Interviewer: The target is an IS110 family transposase from a Saprospiraceae bacterium: MGAEQNLKEWKPLGNFFYDLRILTRQHEVLQKNITSEKNRLHAAETAARQVKIELTQIKQLITFLKKQLAIIEVEIHKMIETNPTYKDKFARVCKLHGIATLSAATIIAETGGFELFENYKQVVSYAGYDVVENQSGKTSRQN

The starting nanobody, numbered sequentially along its chain, is: EVQLVESGGGVVQPGGSLRLSCVASRIGYDMLHMAWYRQTPGNQRDWLATIVTPDVTAYADSVKGRFTVSRDNAKNTVYLQMNSLRPEDTALYYCRDLQRPYWGQGTLVTVSS

Here is the predicted structure of the unmutated complex.
Amino acid sequence: MGAEQNLKEWKPLGNFFYDLRILTRQHEVLQKNITSEKNRLHAAETAARQVKIELTQIKQLITFLKKQLAIIEVEIHKMIETNPTYKDKFARVCKLHGIATLSAATIIAETGGFELFENYKQVVSYAGYDVVENQSGKTSRQN
Amino acid sequence: EVQLVESGGGVVQPGGSLRLSCVASRIGYDMLHMAWYRQTPGNQRDWLATIVTPDVTAYADSVKGRFTVSRDNAKNTVYLQMNSLRPEDTALYYCRDLQRPYWGQGTLVTVSS
């Protein structure tokens, strides 16, 4: 699901977060569909009889879904990198927390912003563990 | 840890071409989700191109049609082919792994008459 966004009726999340949420939800749908088709393929391959056209069609669908997934991943990345307001915040989150851009995008899109990562940083600093994580980031002088 | 190594930079005249390469210092490192950036002094790094599969790429508007990102799986190398170079393309060029926090040292491209 994810065909229509409720946020249009009220106030601006801004087109960026609105579109980002659509894309990250589409990514989740594609992931679930790929998993489902892989499970279907396994069942068909381990059945008492195999029918080649069924196996072929399932494999072709998985290939198609994987390509659609890659397209969505590229679109998410492009959208982040071409937004001058948020690109540096995303880059900082990924660097400080050691996470992939897509993981950050999914969390930020669903929580409506960067608040979760600000609270995590505050909690880690308060507990005295910030030095270990930041040492990994601090040794990278180029970024 | 792993270092990404860019190469292929140099001095070229306007209208010229260069091909940049990006390899990992560790054999067997997966270079699946890779991007190219460039930076001029005093400015933020600008994204140029991303490759996720050989068939799935994206480009910044400023380089679309002139630059091509590609990957040679046999050599485990990501390339940036830069054609029709302009003086404003003068910068330090970096590759980045989108799934890990690794950057290279960069390779300098100078476009001047």
């Amino acid at each position: 699901m994810g065909a229509e966004q409720n946020l249009k009726e009220w106030k601006p999340l801004g087109n960026f977060f609105y579109d980002l949420r659509i894309l990250t939800r589409q990514h989740e749908v594609l992931q679930k569909n790929i998993t489902s088709e892989k499970n279907r393929l396994h069942a068909a391959e381990t059945a008492a009889r195999q029918v080649k056209i069924e196996l072929t069609q399932i494999k072709q669908l998985i290939t198609f879904l994987k390509k659609q997934l890659a397209i969505i991943e590229v679109e998410i990345h492009k959208m982040i990198e071409t937004n001058p307001t948020y690109k540096d915040k995303f880059a900082r989150v990924c660097k400080l927390h050691g996470i992939a851009t897509l993981s950050a995008a999914t969390i930020i899109a669903e929580t409506g912003g960067f608040e979760l990562f600000e609270n995590y940083k505050q909690v880690v600093s308060y507990a005295g563990y910030d030095v270990v994580e930041n040492q990994s980031g601090k040794t990278s002088r180029q970024n | 840890e792993v270092q990404l190594v860019e190469s292929g930079g140099g001095v070229v005249q306007p209208g010229g071409s260069l091909r940049l390469s990006c390899v990992a210092s560790r054999i067997g490192y997966d270079m699946l989700h890779m991007a190219w950036y460039r930076q001029t002094p005093g400015n933020q790094r600008d994204w140029l191109a991303t490759i996720v599969t050989p068939d799935v790429t994206a480009y910044a508007d400023s380089v679309k049609g002139r630059f091509t990102v590609s990957r040679d799986n046999a050599k485990n190398t990501v390339y940036l082919q830069m054609n029709s170079l302009r003086p404003e393309d003068t910068a330090l060029y970096y590759c980045r792994d989108l799934q890990r926090p690794y950057w290279g040292q960069g390779t300098l491209v100078t476009v001047s008459s």

Designer: All structures and changes in binding here are computed predictions, not measurements.

Interviewer: The first step is Val52Pro in the binder's CDR2, where valine rests against the target's Ala70 and Val74. What happens?

Designer: It is predicted to diminish binding, so the starting design remains the template. Proline touches the same two residues, so the contacts don't explain the loss. Its ring may constrain the loop unfavorably.

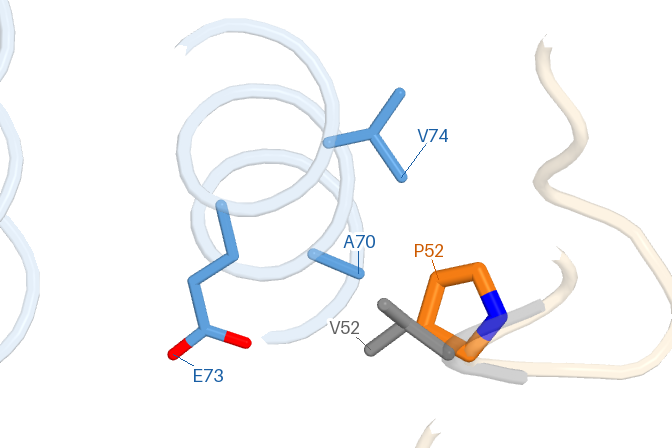
Val52Pro near target Ala70, Glu73 and Val74, with the old side chain gray, the new one orange and target residues blue. Only one of the repeated predictions is pictured each time, with dashes for its possible hydrogen bonds; the text counts only contacts that most of the models share.

Interviewer: What about His33Tyr/Leu98Thr? In CDR1, His33 hydrogen-bonds to target Glu73, and in CDR3, Leu98 lies against target His77.

Designer: The pair is predicted to diminish binding and is dropped. Tyrosine still bonds to Glu73, and threonine still meets His77. Threonine offers less nonpolar surface, but either mutation could be responsible.

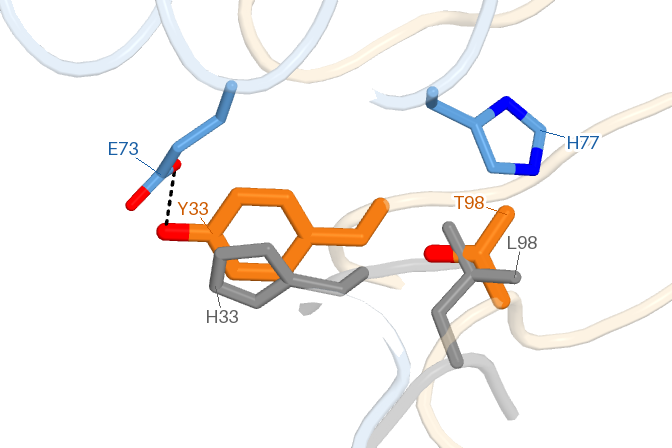
His33Tyr/Leu98Thr with target Glu73 and His77.

Interviewer: And His33Tyr alone, at that same contact with Glu73?

Designer: That too is predicted to diminish binding. Tyrosine keeps a hydrogen bond and adds packing against Glu73, so nothing is obviously missing. The smaller histidine may simply fit better.

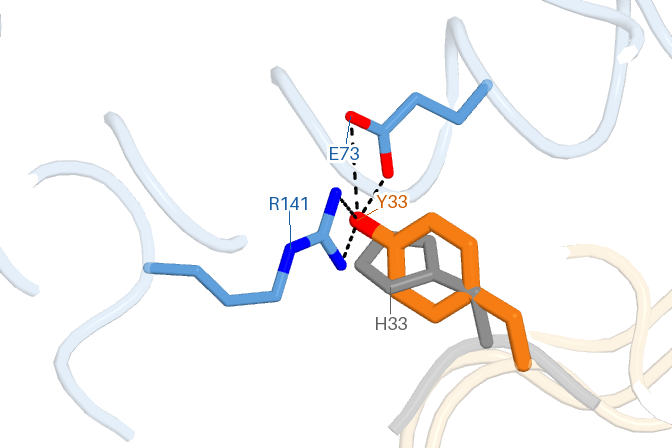
His33Tyr with target Glu73 and Arg141.

Interviewer: Val56 in CDR2 sits among the target's Lys67, Ala70, Ile71 and Val74. How does Val56Ile fare?

Designer: The prediction is diminished binding, so valine stays. Isoleucine keeps the three nonpolar partners but loses Lys67, suggesting that this helix surface has little room for an extra carbon.

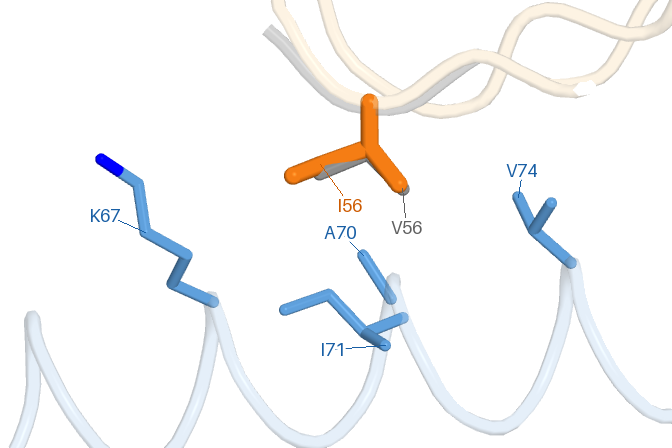
Val56Ile with target Lys67, Ala70, Ile71 and Val74.

Interviewer: Next is Leu98Ile/Gln99Glu in CDR3. Leu98 leans on target His77, while Gln99 only grazes target Ala100.

Designer: Together they are predicted to boost binding, and this becomes the template. Ile98 keeps His77, and its backbone hydrogen-bonds to target Thr101. Glu99 settles against Ala100 and bonds to the backbone of that same threonine. The binder's Pro101 also reaches target Lys95, and its Arg45 backbone bonds to target Lys87. CDR3 seems better anchored, though neither mutation can take the credit alone.

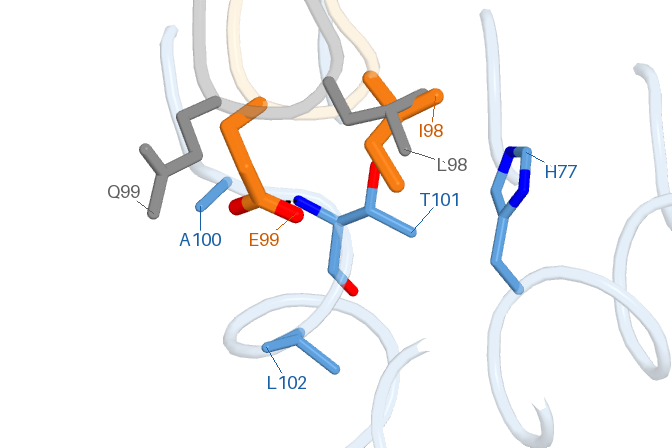
Leu98Ile/Gln99Glu with target His77, Ala100, Thr101 and Leu102.

Interviewer: What does Thr53Ile do in CDR2, where threonine just brushes target Ala70?

Designer: It is predicted to leave binding about the same, and isn't kept. Isoleucine hardly reaches Ala70 either, so its nonpolar bulk probably goes unused. Elsewhere, the binder's Asp55 gains a salt bridge to target Lys67, while its Pro101 leaves Lys95.

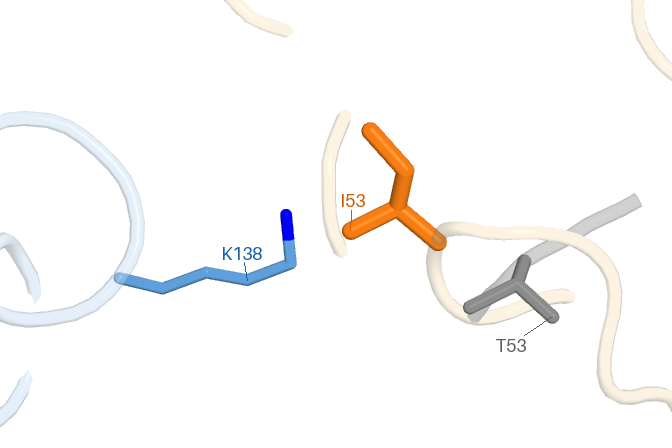
Thr53Ile with target Lys138, the old binder overlaid on the new pose.

Interviewer: Ala58, also in CDR2, touches target Lys78. What about Ala58Met?

Designer: Binding is predicted to diminish, so alanine stays. Methionine spreads over target Val74, Glu75 and Lys78, but the binder's Arg45 and Pro101 lose their contacts. A long side chain here may nudge the rest of the nanobody out of place.

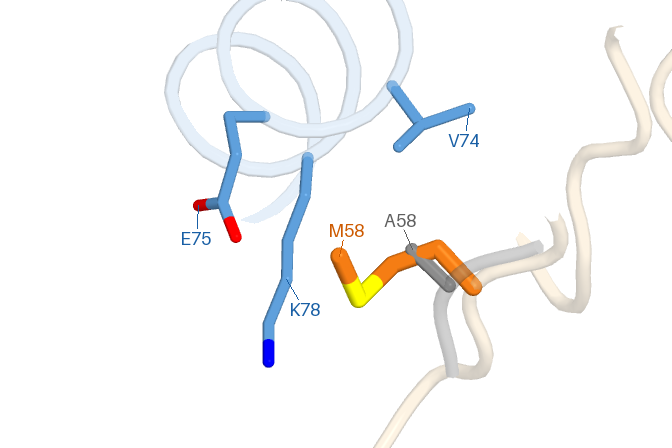
Ala58Met with target Val74, Glu75 and Lys78.

Interviewer: Then comes Tyr59Phe/Pro101Glu. The binder's Tyr59 skims target Lys78, and its Pro101 rests on target Lys95.

Designer: Predicted binding is essentially unchanged, and the template stands. Phe59 remains peripheral, while Glu101 lies against target Cys94. The binder's Glu99 loses its hold on target Ala100 and Thr101, and the Arg45 bond goes, so gains and losses may cancel.

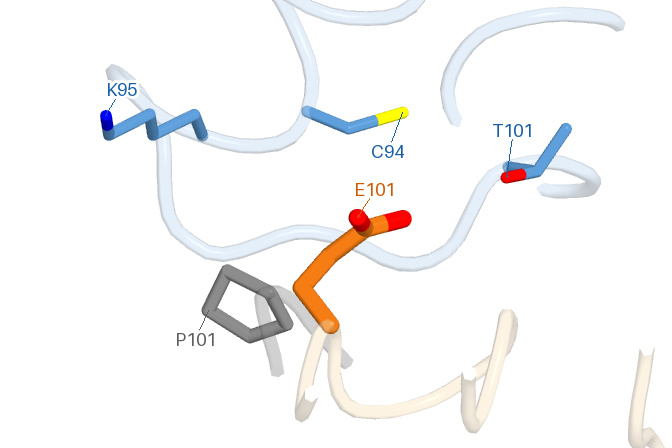
Pro101Glu with target Cys94, Lys95 and Thr101.

Interviewer: And Ile98Ala/Glu99Arg? The binder's Ile98 covers target His77, its Glu99 meets target Ala100, and both bond to target Thr101.

Designer: This is predicted to diminish binding sharply, and is discarded. Alanine keeps the backbone bond but no longer reaches His77. Arginine reverses the charge, loses its bond and scarcely touches Ala100. Both losses plausibly matter, but their shares can't be separated.

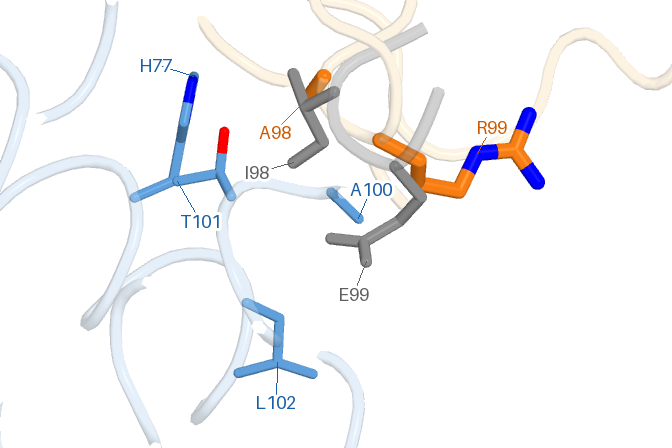
Ile98Ala/Glu99Arg with target His77, Ala100, Thr101 and Leu102.

Interviewer: What about Pro101Gln, replacing the CDR3 proline that sits against target Lys95?

Designer: Glutamine is predicted to boost binding, and joins the template. The pose shifts, and Gln101 packs against target Cys94 while hydrogen-bonding to target Thr101 and the backbone of target Ile99. The binder's Ile98 adds a backbone-to-backbone bond with that threonine, although its Glu99 and Arg45 lose their bonds. An amide can both donate and accept hydrogen bonds, which likely suits this target loop.

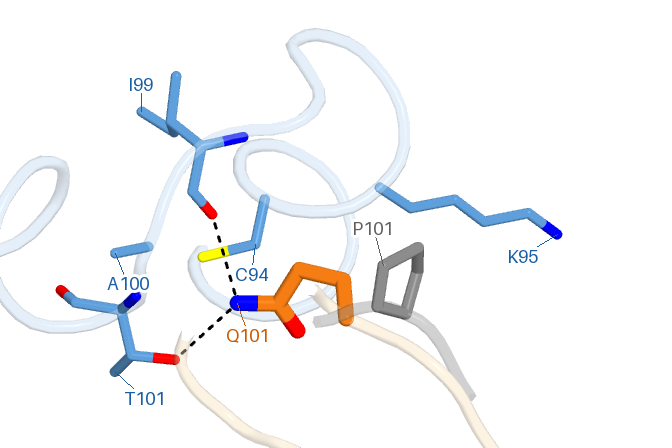
Pro101Gln with target Cys94, Lys95, Ile99, Ala100 and Thr101.

Interviewer: Thr50 in CDR2 both touches and hydrogen-bonds to target His77. What does Thr50Asp do?

Designer: Little change in binding is predicted, so threonine stays. Aspartate preserves the bond and also reaches target Val74. As the pose shifts, the binder's Asp55 pairs with target Lys67, but its His33 loses the bond to Glu73. It looks like an even trade.

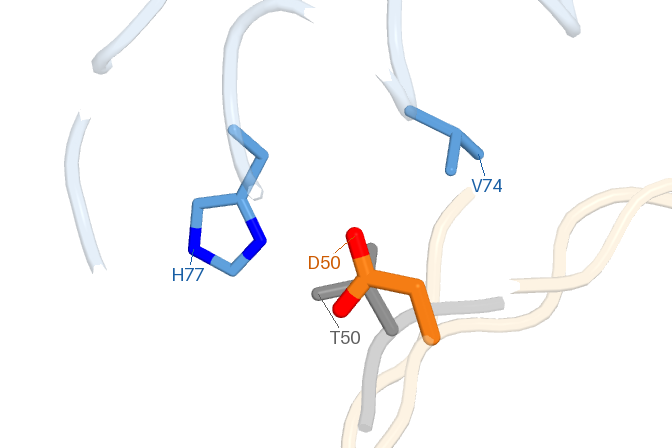
Thr50Asp with target Val74 and His77.

Interviewer: And Thr50Ile, replacing that same partner of His77?

Designer: That mutation is predicted to diminish binding. Isoleucine contacts target Val74 and His77 but has no polar group, and the binder's Tyr37 loses its own bond to His77 too. This histidine seems to want polar partners, a role that threonine and aspartate can both fill.

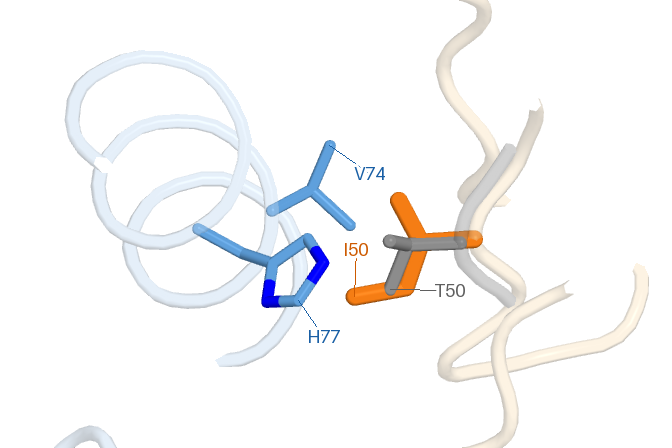
Thr50Ile with target Val74 and His77.

Interviewer: How about Ala35Gly in CDR1, where alanine only just reaches target His77?

Designer: Binding is predicted to hold roughly steady, and the template is unchanged. Glycine makes no lasting contact. The binder's Tyr37 and Thr50 lose their bonds to His77, but its Glu99 bonds to both His77 and target Thr101, perhaps compensating.

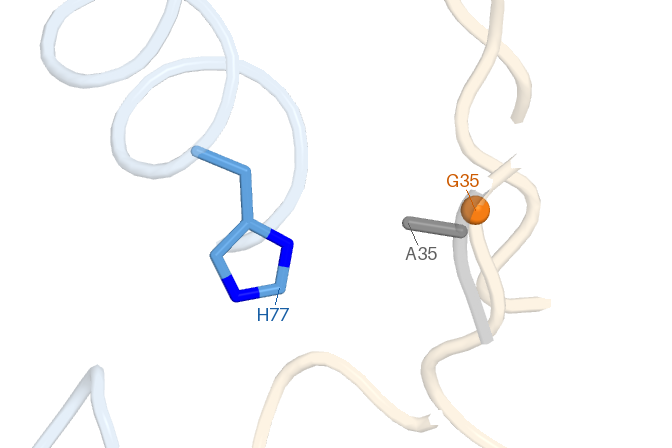
Ala35Gly with target His77.

Interviewer: What does His33Tyr do on the current template, where histidine still bonds to target Glu73?

Designer: Again it is predicted to diminish binding. Tyrosine lies against Glu73 and bonds to its backbone, while CDR3 loses contacts with target Cys94, Ile99 and Thr101. The larger ring may disturb how the whole binder sits.

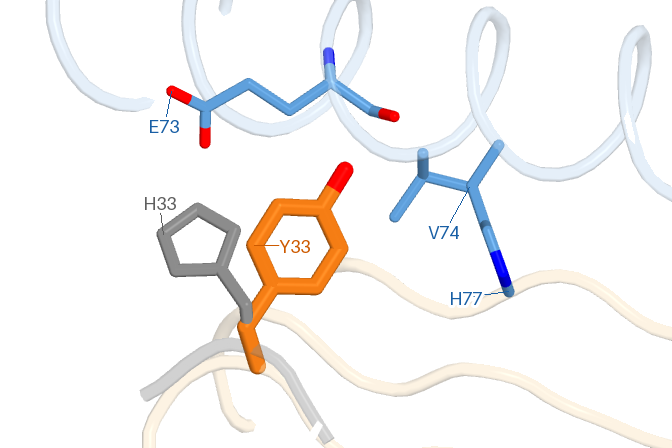
His33Tyr with target Glu73, Val74 and His77.

Interviewer: Next is Glu99Gln/Gln101Phe. The binder's Glu99 now only skirts target Ile99 and Ala100, while its Gln101 touches Cys94 and bonds to target Ile99 and Thr101.

Designer: The combination is predicted to diminish binding and is set aside. Gln99 stays marginal. Phenylalanine covers target Cys94, Gly98, Ile99 and Ala100 but forms neither hydrogen bond. Packing probably can't replace those bonds, though losing the charge at binder position 99 may also contribute.

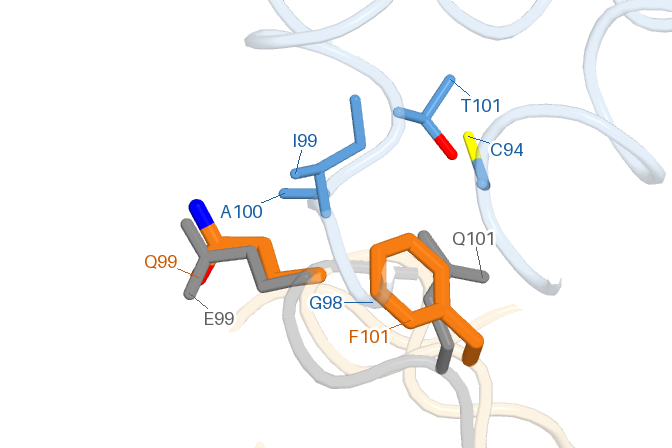
Glu99Gln/Gln101Phe with target Cys94, Gly98, Ile99, Ala100 and Thr101.

Interviewer: Pro54 in CDR2 has no consistent contact with the target. What happens with Pro54Leu?

Designer: Leucine is predicted to boost binding, and is carried forward. It lies against target Lys66 and Lys67, although the binder's Ala58 slips off Lys78. Lysine has a long hydrocarbon stem beneath its charge, so leucine probably extends the nonpolar interface along this helix.

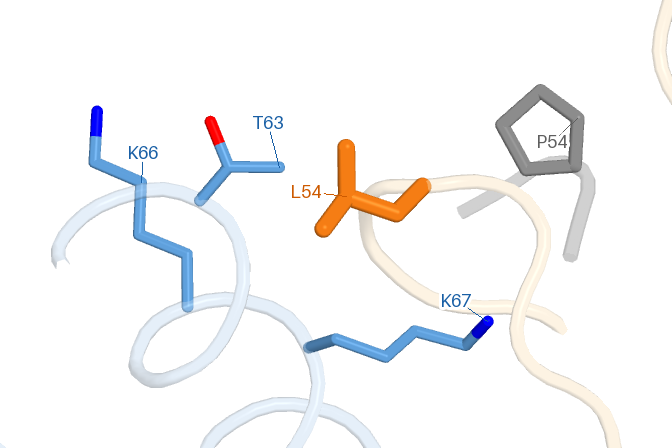
Pro54Leu with target Thr63, Lys66 and Lys67, the old binder overlaid on the new pose.

Interviewer: Which design comes out best overall?

Designer: The one carrying Pro54Leu/Leu98Ile/Gln99Glu/Pro101Gln. Together these are predicted to boost binding greatly over the start, with a confidently modelled interface. Its sequence is: EVQLVESGGGVVQPGGSLRLSCVASRIGYDMLHMAWYRQTPGNQRDWLATIVTLDVTAYADSVKGRFTVSRDNAKNTVYLQMNSLRPEDTALYYCRDIERQYWGQGTLVTVSS

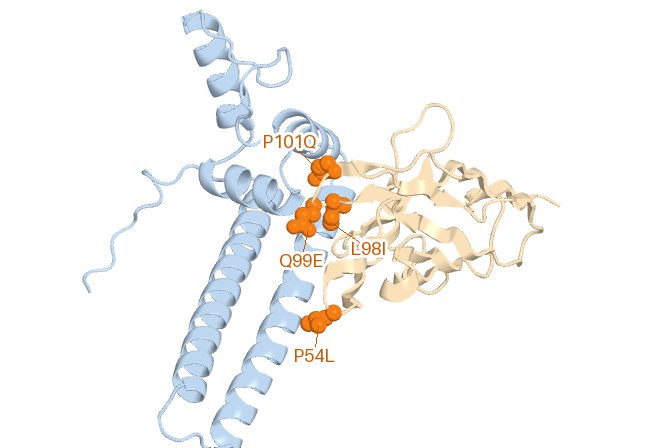
The final complex, with the target pale blue, the binder pale orange and side chains that differ from the start as orange spheres.

Interviewer: So what does this target want from a binder?

Designer: Along the target helix from Lys66 to Val74, the predictions favor closely fitted nonpolar side chains in CDR2: leucine at 54, valine at 52 and 56, and alanine at 58. They also favor histidine at binder position 33 for target Glu73, and a small polar residue at 50 for target His77.

In CDR3, they favor isoleucine at 98 against His77, adopted together with glutamate at 99, and glutamine at 101 to hydrogen-bond with the target loop around Ile99 and Thr101. Further support comes from binder positions that were never varied: Tyr37, Trp47 and Arg96 meet target Glu81, Gln44 bonds to Asp88, and Asp46 pairs with Lys87.

The predictions argue against proline at binder position 52, extra bulk at 33, 56 or 58, and isoleucine at 50. They also disfavor glutamine at 99 combined with phenylalanine at 101 and, most strongly, alanine at 98 combined with arginine at 99.